Designing a nanobody against archaeal elongation factor 1-beta

The starting design is this nanobody (VHH): QWQLVESGGGLVQAGGSLRLSCTASGFVSDFLIEGWYRQTAGNEREWVAFITRDGRIEYADSVKGRFTISRDNAKNTVYLQMNSLKPEDTAVYYCATLPGYHSDDLSWGQGTPVTVSS

Its target is elongation factor 1-beta from Archaea: MEEMMMGKVLMTVKVFPVSTEVSLDQLLEKIKGSLPDGAELHSSEKVPIAFGLSALRVNVLVPEEEKAATQVEKAITSIEDVSEIEVEMVRRT

Structure prediction before any mutation:
Amino acid sequence: MEEMMMGKVLMTVKVFPVSTEVSLDQLLEKIKGSLPDGAELHSSEKVPIAFGLSALRVNVLVPEEEKAATQVEKAITSIEDVSEIEVEMVRRT
Amino acid sequence: QWQLVESGGGLVQAGGSLRLSCTASGFVSDFLIEGWYRQTAGNEREWVAFITRDGRIEYADSVKGRFTISRDNAKNTVYLQMNSLKPEDTAVYYCATLPGYHSDDLSWGQGTPVTVSS
């Protein structure tokens, strides 16, 4: 039981698309495809922001390793349709 | 903390131009998105134009080709150049910003009235 709780970290990342024309459903698929080995999408939601723009909030499960979170950030920010990200929370599950 | 101060509104004839300014005073934190809304009597505020921190710009369809948003980071100022104004552009114009990554809420200026007469 303790190993299951200590073996994973939950990252909550708010992902800002480059424009109002970006399909958030397609962006989510790109994020899923970009995640490094050992990382997996746990959940997502569309978050109204402002100016007709919505962000995609994703919760990603990653291994409890120093590079895991950074690799996820790099993968998501490398997507062409992504303007910026904000890491909102990182917590052990 | 900062305040958003709009200026440049007023009365103008249809076909005319106005340039609105929005200056952040005080200590300025990162803004993810800056832009303009407008509000007519009895209606909700509607967005007009925005610029992101990395410089990407969008306009509402009703103003495309007539309005231009720009930003001067050295002055912490965002501009809205409004050309070919129509009576339908009559509204109170509000500057709005989404501060850095610890806020989901817009910060608003007090608004600057624009009247376009026919």

Numbering runs sequentially along each chain and follows no antibody scheme. Residues belong to the binder unless marked as the target's.

At the start, I33, Y37, W47, F50 and L106 gather around target F51, which sits in a loop. In CDR2, E58 hydrogen-bonds to target T20, D54 hydrogen-bonds to target S83, and R53 forms a salt bridge with target E84. Along the target's strands, L32 rests against target F16 and Y101 against target E86.

None of these binders has been made or tested; all structures and binding effects are predictions. Each round is compared with the baseline, the best design up to that point.

1. Q: Before I order L32F/D54R, is it predicted to hurt binding? A: No, it is predicted to help greatly. In CDR1, F32 keeps leucine's contact with target F16 and also reaches target E84. In CDR2, R54 gives up aspartate's hydrogen bond to target S83 and lies against target E84. A broader ring and a positive charge near an acidic residue are both plausible gains, though their effects cannot be separated. Both mutations enter the baseline.

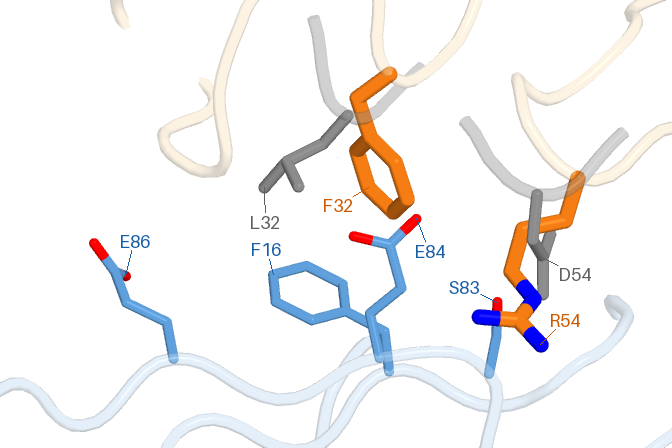
L32F/D54R beside target F16, S83, E84 and E86, with old side chains gray, new ones orange and target residues blue. Here and below, any dashes link polar atoms that lie close in one sampled model; only those that persist from model to model count as bonds in the text.

2. Q: In what direction, if any, would F50W/E58T/A96N move predicted binding? A: Sharply downward. The variant cannot be placed reliably, so its contacts are unknown. In the baseline, F50 in CDR2 and A96 in CDR3 both touch target F51, while E58 holds target T20. Larger side chains may crowd the target's ring, and threonine may be too short to replace glutamate.

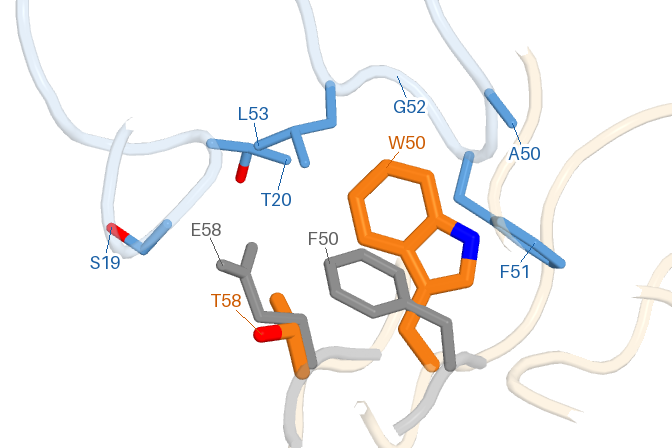
F50W/E58T laid onto the baseline's pose, near target S19, T20 and F51.

3. Q: How does F50Y/E58S/S103R change computed affinity? A: It lowers it substantially. Y50 still meets target F51 but trades target T20 for target L53, and S58 loses glutamate's hold on target S19 and T20. In CDR3, R103 leaves target I49 and only grazes target K14. Releasing the loop around target T20 may be part of the cost, which a new salt bridge from D104 to target K14 does not offset.

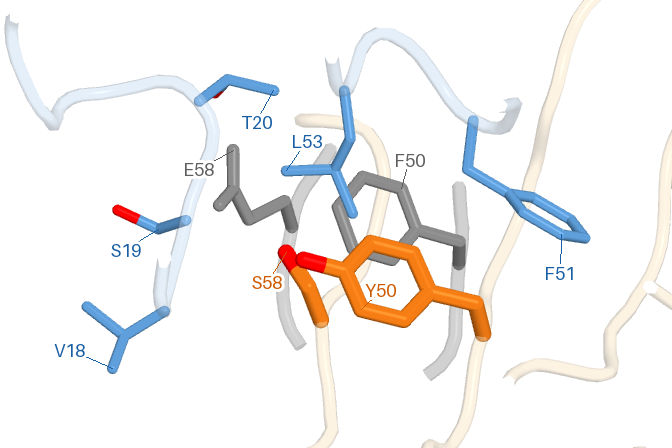
F50Y/E58S with target S19, T20, F51 and L53.

4. Q: Would E58D/Y101P hurt the binder's grip? A: No, binding is expected to hold steady. The shorter D58 preserves hydrogen bonding to target T20. It sits near the like charge of target E21, but framework K64 gains a salt bridge to that residue. In CDR3, P101 keeps tyrosine's backbone hydrogen bond to target K14 and its contacts with target F16 and E86, while losing target E84. Gains and losses seem to cancel, and the baseline stays.

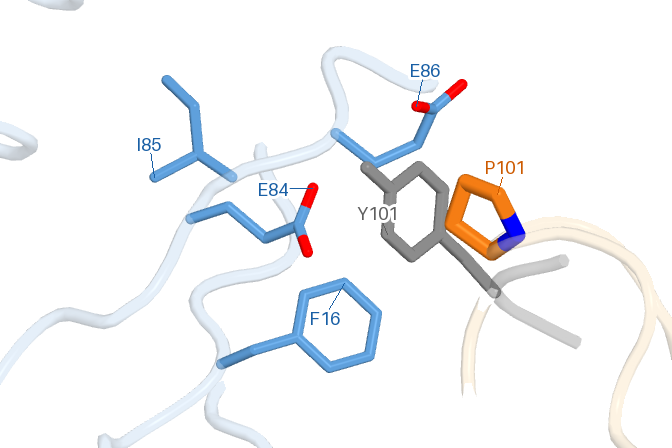
Y101P with target F16, E84 and E86.

5. Q: Which tag fits the prediction for F50W/R53Y/E58H: better, worse or tie? A: Worse, by a wide margin. No trustworthy binding arrangement emerges, so only the old contacts offer clues. R53Y removes the charge that pairs with target E84, E58H replaces the acid bonded to target T20, and F50W again adds bulk beside target F51. Any of these could contribute.

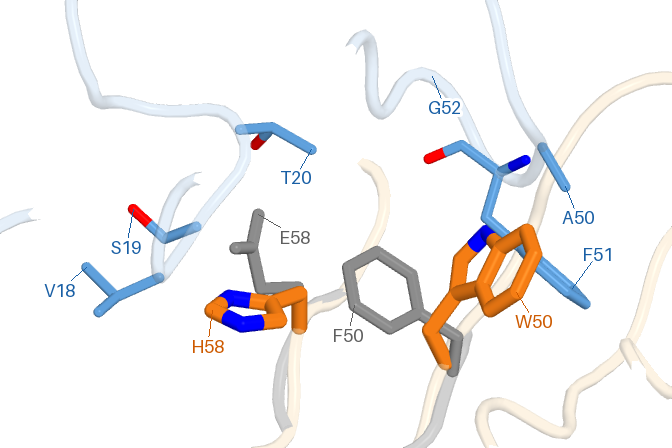
E58H/F50W overlaid on the baseline's pose, near target S19, T20 and F51.

6. Q: True or false: F32V/Y101V and the baseline bind about equally? A: False; the variant is predicted to bind far worse. V32 still touches target F16 but no longer reaches target E84. V101 loses tyrosine's contacts with target K14, F16 and E84, and just brushes target E86. Short, branched valines probably cover these strands poorly.

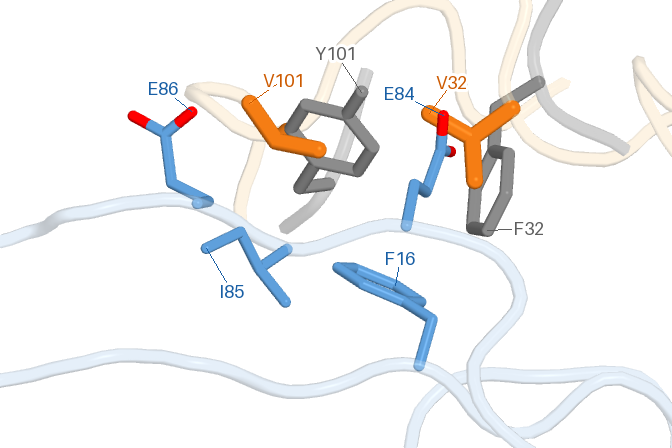
Y101V/F32V with target F16, E84 and E86.

7. Q: Before E34V/Y101F goes on the order sheet, does it hurt binding? A: Yes, predicted binding suffers. Position 34 in CDR1 hardly meets target F51 with either side chain. F101 stays against target E86 but loses target K14, F16 and E84. Phenylalanine lacks the hydroxyl that may anchor tyrosine's ring at target E84, although proline manages without one in round 4.

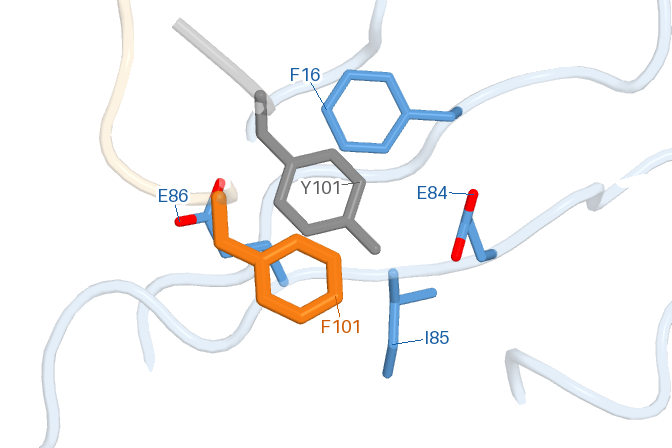
Y101F with target F16, E84 and E86.

8. Q: Which way, if any, would F50I/L106I move modelled binding? A: Steeply downward. In the baseline, F50 touches target T20 and F51, and L106 in CDR3 touches target A50. The variant has no dependable placement to compare with this. Both new side chains are still hydrophobic, which suggests that shape matters at one or both positions.

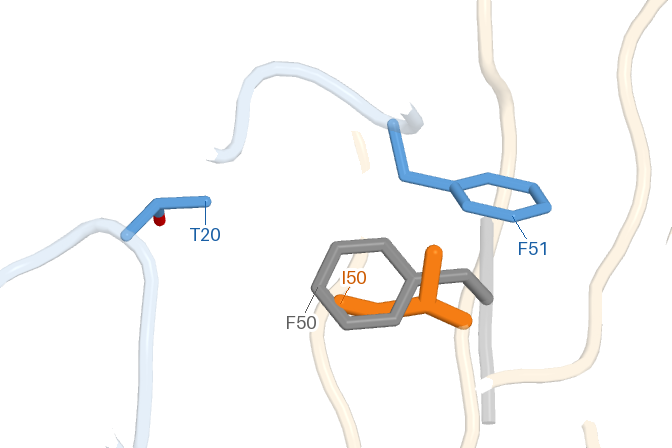
F50I with target T20 and F51.

9. Q: What does G35E/R56T/E58D do to expected affinity? A: It lowers it severely, and the binder's position becomes uncertain. R56T removes a CDR2 salt bridge to target E21. G35E puts a charged side chain where a CDR1 glycine skims target F51. Since E58D is tolerated in round 4, suspicion falls on the other mutations, especially an acid beside a hydrophobic ring, but neither is tested alone.

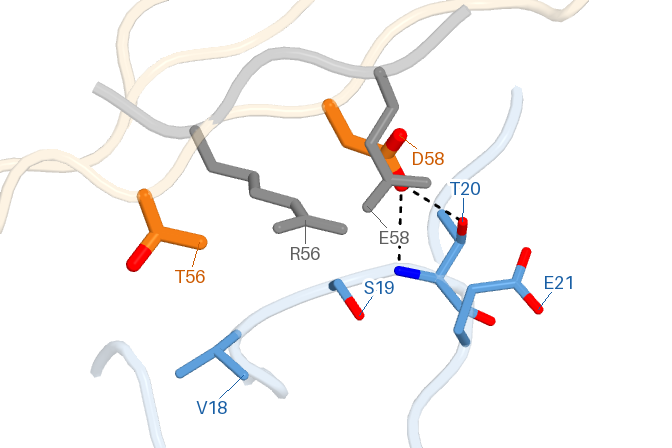
E58D/R56T with target V18, S19, T20 and E21.

10. Q: Would R54N/E58D loosen the binder's grip? A: Yes, it is predicted to weaken binding. N54 replaces arginine's packing against target E84 with hydrogen bonds to that residue and the backbone of target S83. D58 bonds to the side chain of target T20 but loses glutamate's backbone bond and packing along that loop. The new hydrogen bonds apparently do not repay the lost packing and positive charge.

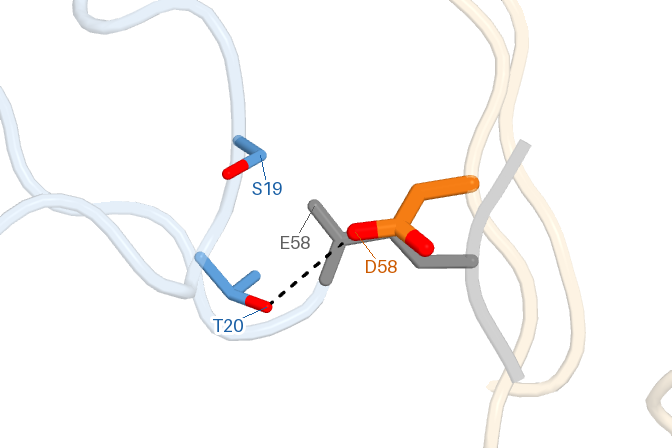
E58D with target S19 and T20.

11. Q: Is R56N/E58D/Y101P predicted to be better, worse or a tie? A: Better. D58 and P101 behave as in round 4, and K64 again pairs with target E21. N56 leaves arginine's partners, target S19 and E21, to rest against target V18 and hydrogen-bond to target S83. Only R56N separates this variant from that round's tie, so it earns the credit in this background. All three mutations join the baseline.

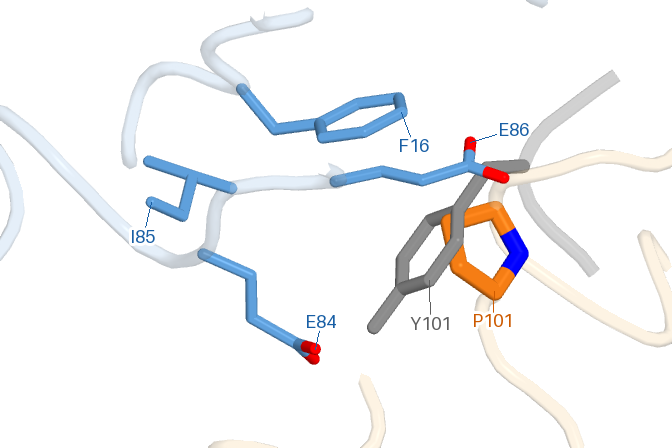
Y101P beside target F16, E84 and E86.

12. Q: E34I/N56I/H102S and the baseline bind about equally: true or false? A: False; computed binding is worse. I56 keeps the contact with target V18 but cannot make asparagine's hydrogen bond to target S83. In CDR3, S102 swaps histidine's packing against target E86 for a hydrogen bond, while I34 stays at the fringe of target F51. R53, D58 and A96 also lose packing, so the cost may be spread across the interface.

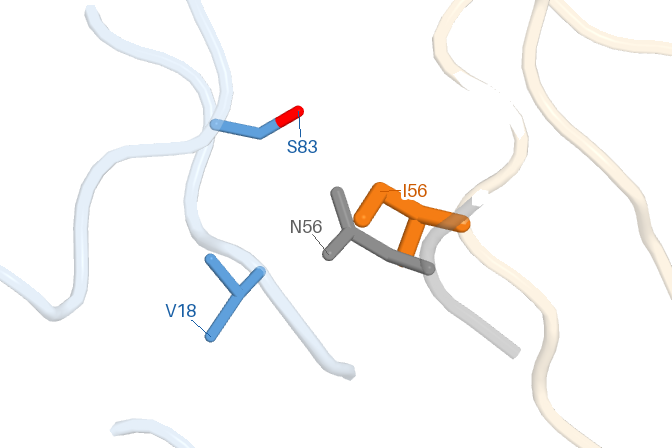
N56I with target V18 and S83.

13. Q: Before I order T52N/H102S, should I expect it to hurt binding? A: No, the prediction is that it helps. In CDR2, T52 scarcely reaches target S83, whereas the longer N52 hydrogen-bonds to it. S102 retains only a trace of histidine's contact with target E86, and F50 loses touch with target T20. The new bond is a possible explanation, but neither mutation is isolated. Both are carried into the baseline.

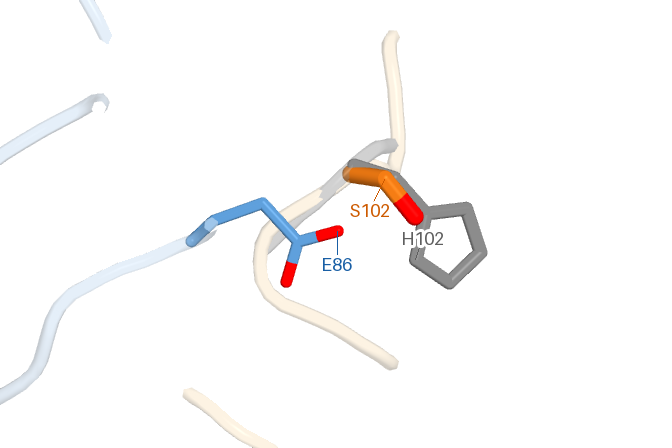
H102S with target E86.

14. Q: In what direction, if any, would F32I/F50L shift predicted binding? A: Far downward. I32 meets target F16 and E84 just as phenylalanine does. L50 keeps target F51 but loses target L53, and W47 and R54 slip from target T20 and E84, respectively. Flat aromatic rings probably fill these sites better than smaller aliphatic side chains, even when the partners are similar.

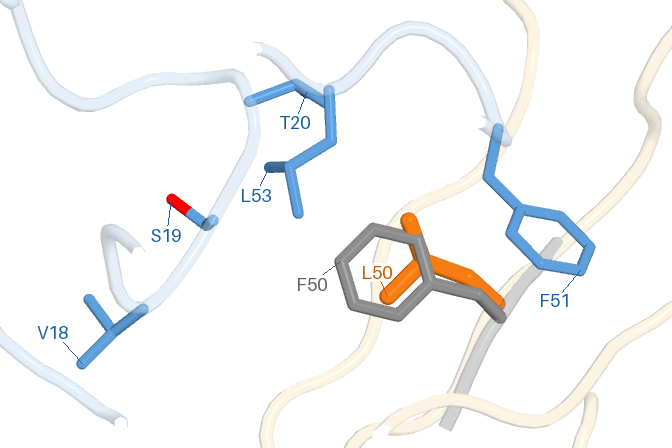
F50L with target T20, F51 and L53.

15. Q: How does E34I/G100S change modelled affinity? A: It leaves it about unchanged. Position 34 remains marginal to target F51, and position 100 in CDR3 has no lasting contact as glycine or serine. N52 and N56 lose their hydrogen bonds to target S83 at no evident cost, which cautions against crediting those bonds alone for earlier gains. The baseline stays.

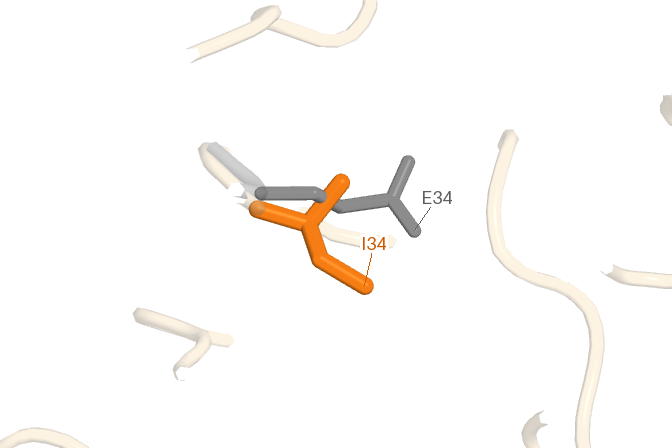
E34I, with no target residue near enough to be drawn.

16. Q: Would D58S/A96I hurt the binder's grip? A: Yes, predicted binding weakens greatly. S58 keeps a hydrogen bond to the backbone of target T20 but loses the bond to its side chain and the contact with target S19. I96 touches target F51 as alanine does, yet L106 loses contact with that ring. A looser hold on one loop and crowding at the other could both contribute.

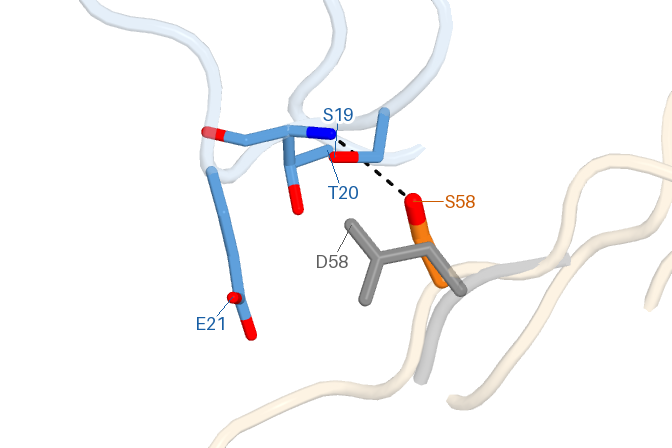
D58S with target S19, T20 and E21.

17. Q: How should the prediction for R53H/R54T/A96R be tagged: better, worse or tie? A: Much worse. H53 hydrogen-bonds to target E84 in place of a salt bridge, and T54 loses that residue altogether. R96 still meets target F51 but brings bulk and charge to a hydrophobic site. Hydrogen bonds to target S83 and K14 also disappear. Removing positive charge near target E84 is one likely cost.

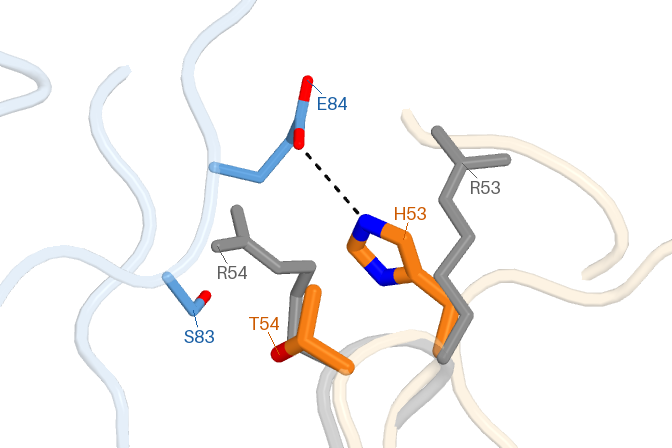
R53H/R54T with target S83 and E84.

18. Q: True or false: G35A/N56S binds about as well as the baseline? A: False; it is expected to bind far worse. S56 stays against target V18 but drops the hydrogen bond to target S83. A35 presses against target F51, which glycine only skirts. L98 also gains that ring, while A96 loses it and W47 loses target G52. Even an added methyl group may disturb how this loop sits, though N56S could share the blame.

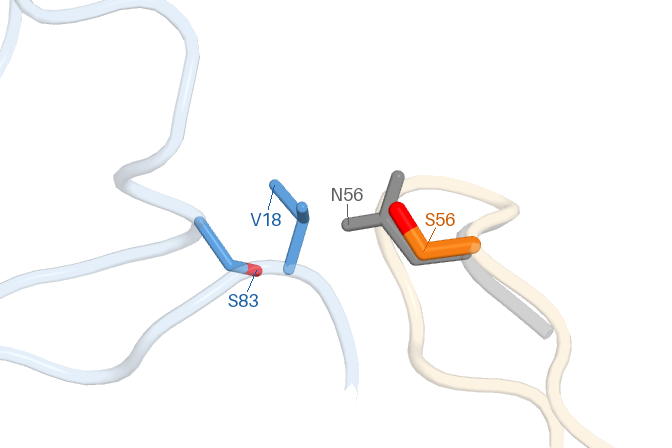
N56S with target V18 and S83.

19. Q: Before I put R53Y/R54T on the order sheet, does it hurt binding? A: Yes, predicted binding suffers badly. Y53 touches and hydrogen-bonds to target E84 but cannot form arginine's salt bridge. T54 has no stable partner, and N56 loses its bond to target S83. With A96 unchanged this time, the result strengthens the inference that this acidic patch favors arginine at one or both positions.

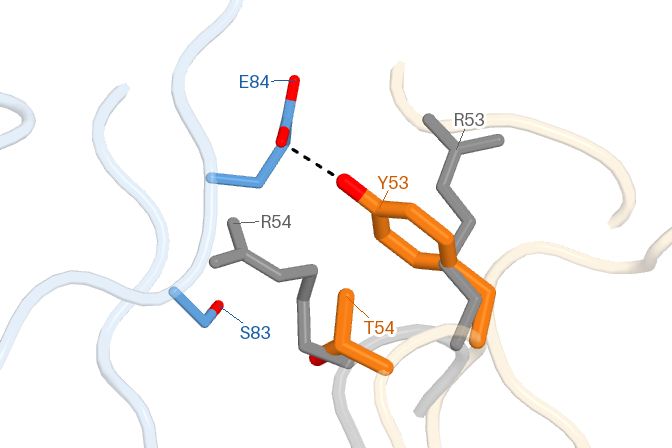
R53Y/R54T with target S83 and E84.

The best design overall is the baseline set in round 13: QWQLVESGGGLVQAGGSLRLSCTASGFVSDFFIEGWYRQTAGNEREWVAFINRRGNIDYADSVKGRFTISRDNAKNTVYLQMNSLKPEDTAVYYCATLPGPSSDDLSWGQGTPVTVSS

It carries L32F/T52N/D54R/R56N/E58D/Y101P/H102S. It is predicted to bind far better than the start, and its interface is modelled with confidence.

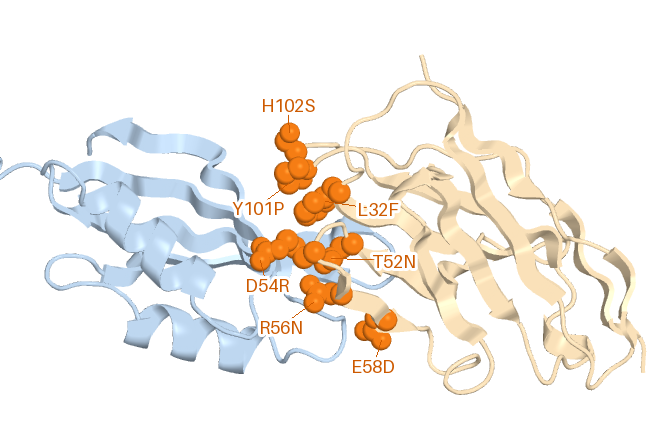
The whole final complex, with the target pale blue, the binder pale orange and side chains that differ from the start as orange spheres.

Against this target, the predictions favor a close-fitting hydrophobic pocket for target F51, built from I33, Y37, W47, F50, A96 and L106, with Y37 also bonding to the target's backbone. They favor keeping phenylalanine at 50, glycine at 35 and alanine at 96. Every variant that changes one of these fares far worse, although always in company with other mutations.

Along the strands, they favor an aromatic F32 across target F16 and E84, and arginines at 53 and 54 beside target E84. Position 101 suits proline or tyrosine, which can each keep contact with target F16 and a backbone bond to target K14. Asparagines at 52 and 56 suit the area around target S83, though their hydrogen bonds do not fully explain why. Target T20 is best served by an acid at 58, and with aspartate there, K64 can pair with neighboring target E21.

The predictions argue against adding bulk or charge inside the pocket for target F51, replacing the rings at 32 and 50 with aliphatic side chains, shrinking 58 to serine or threonine, and stripping positive charge from beside target E84.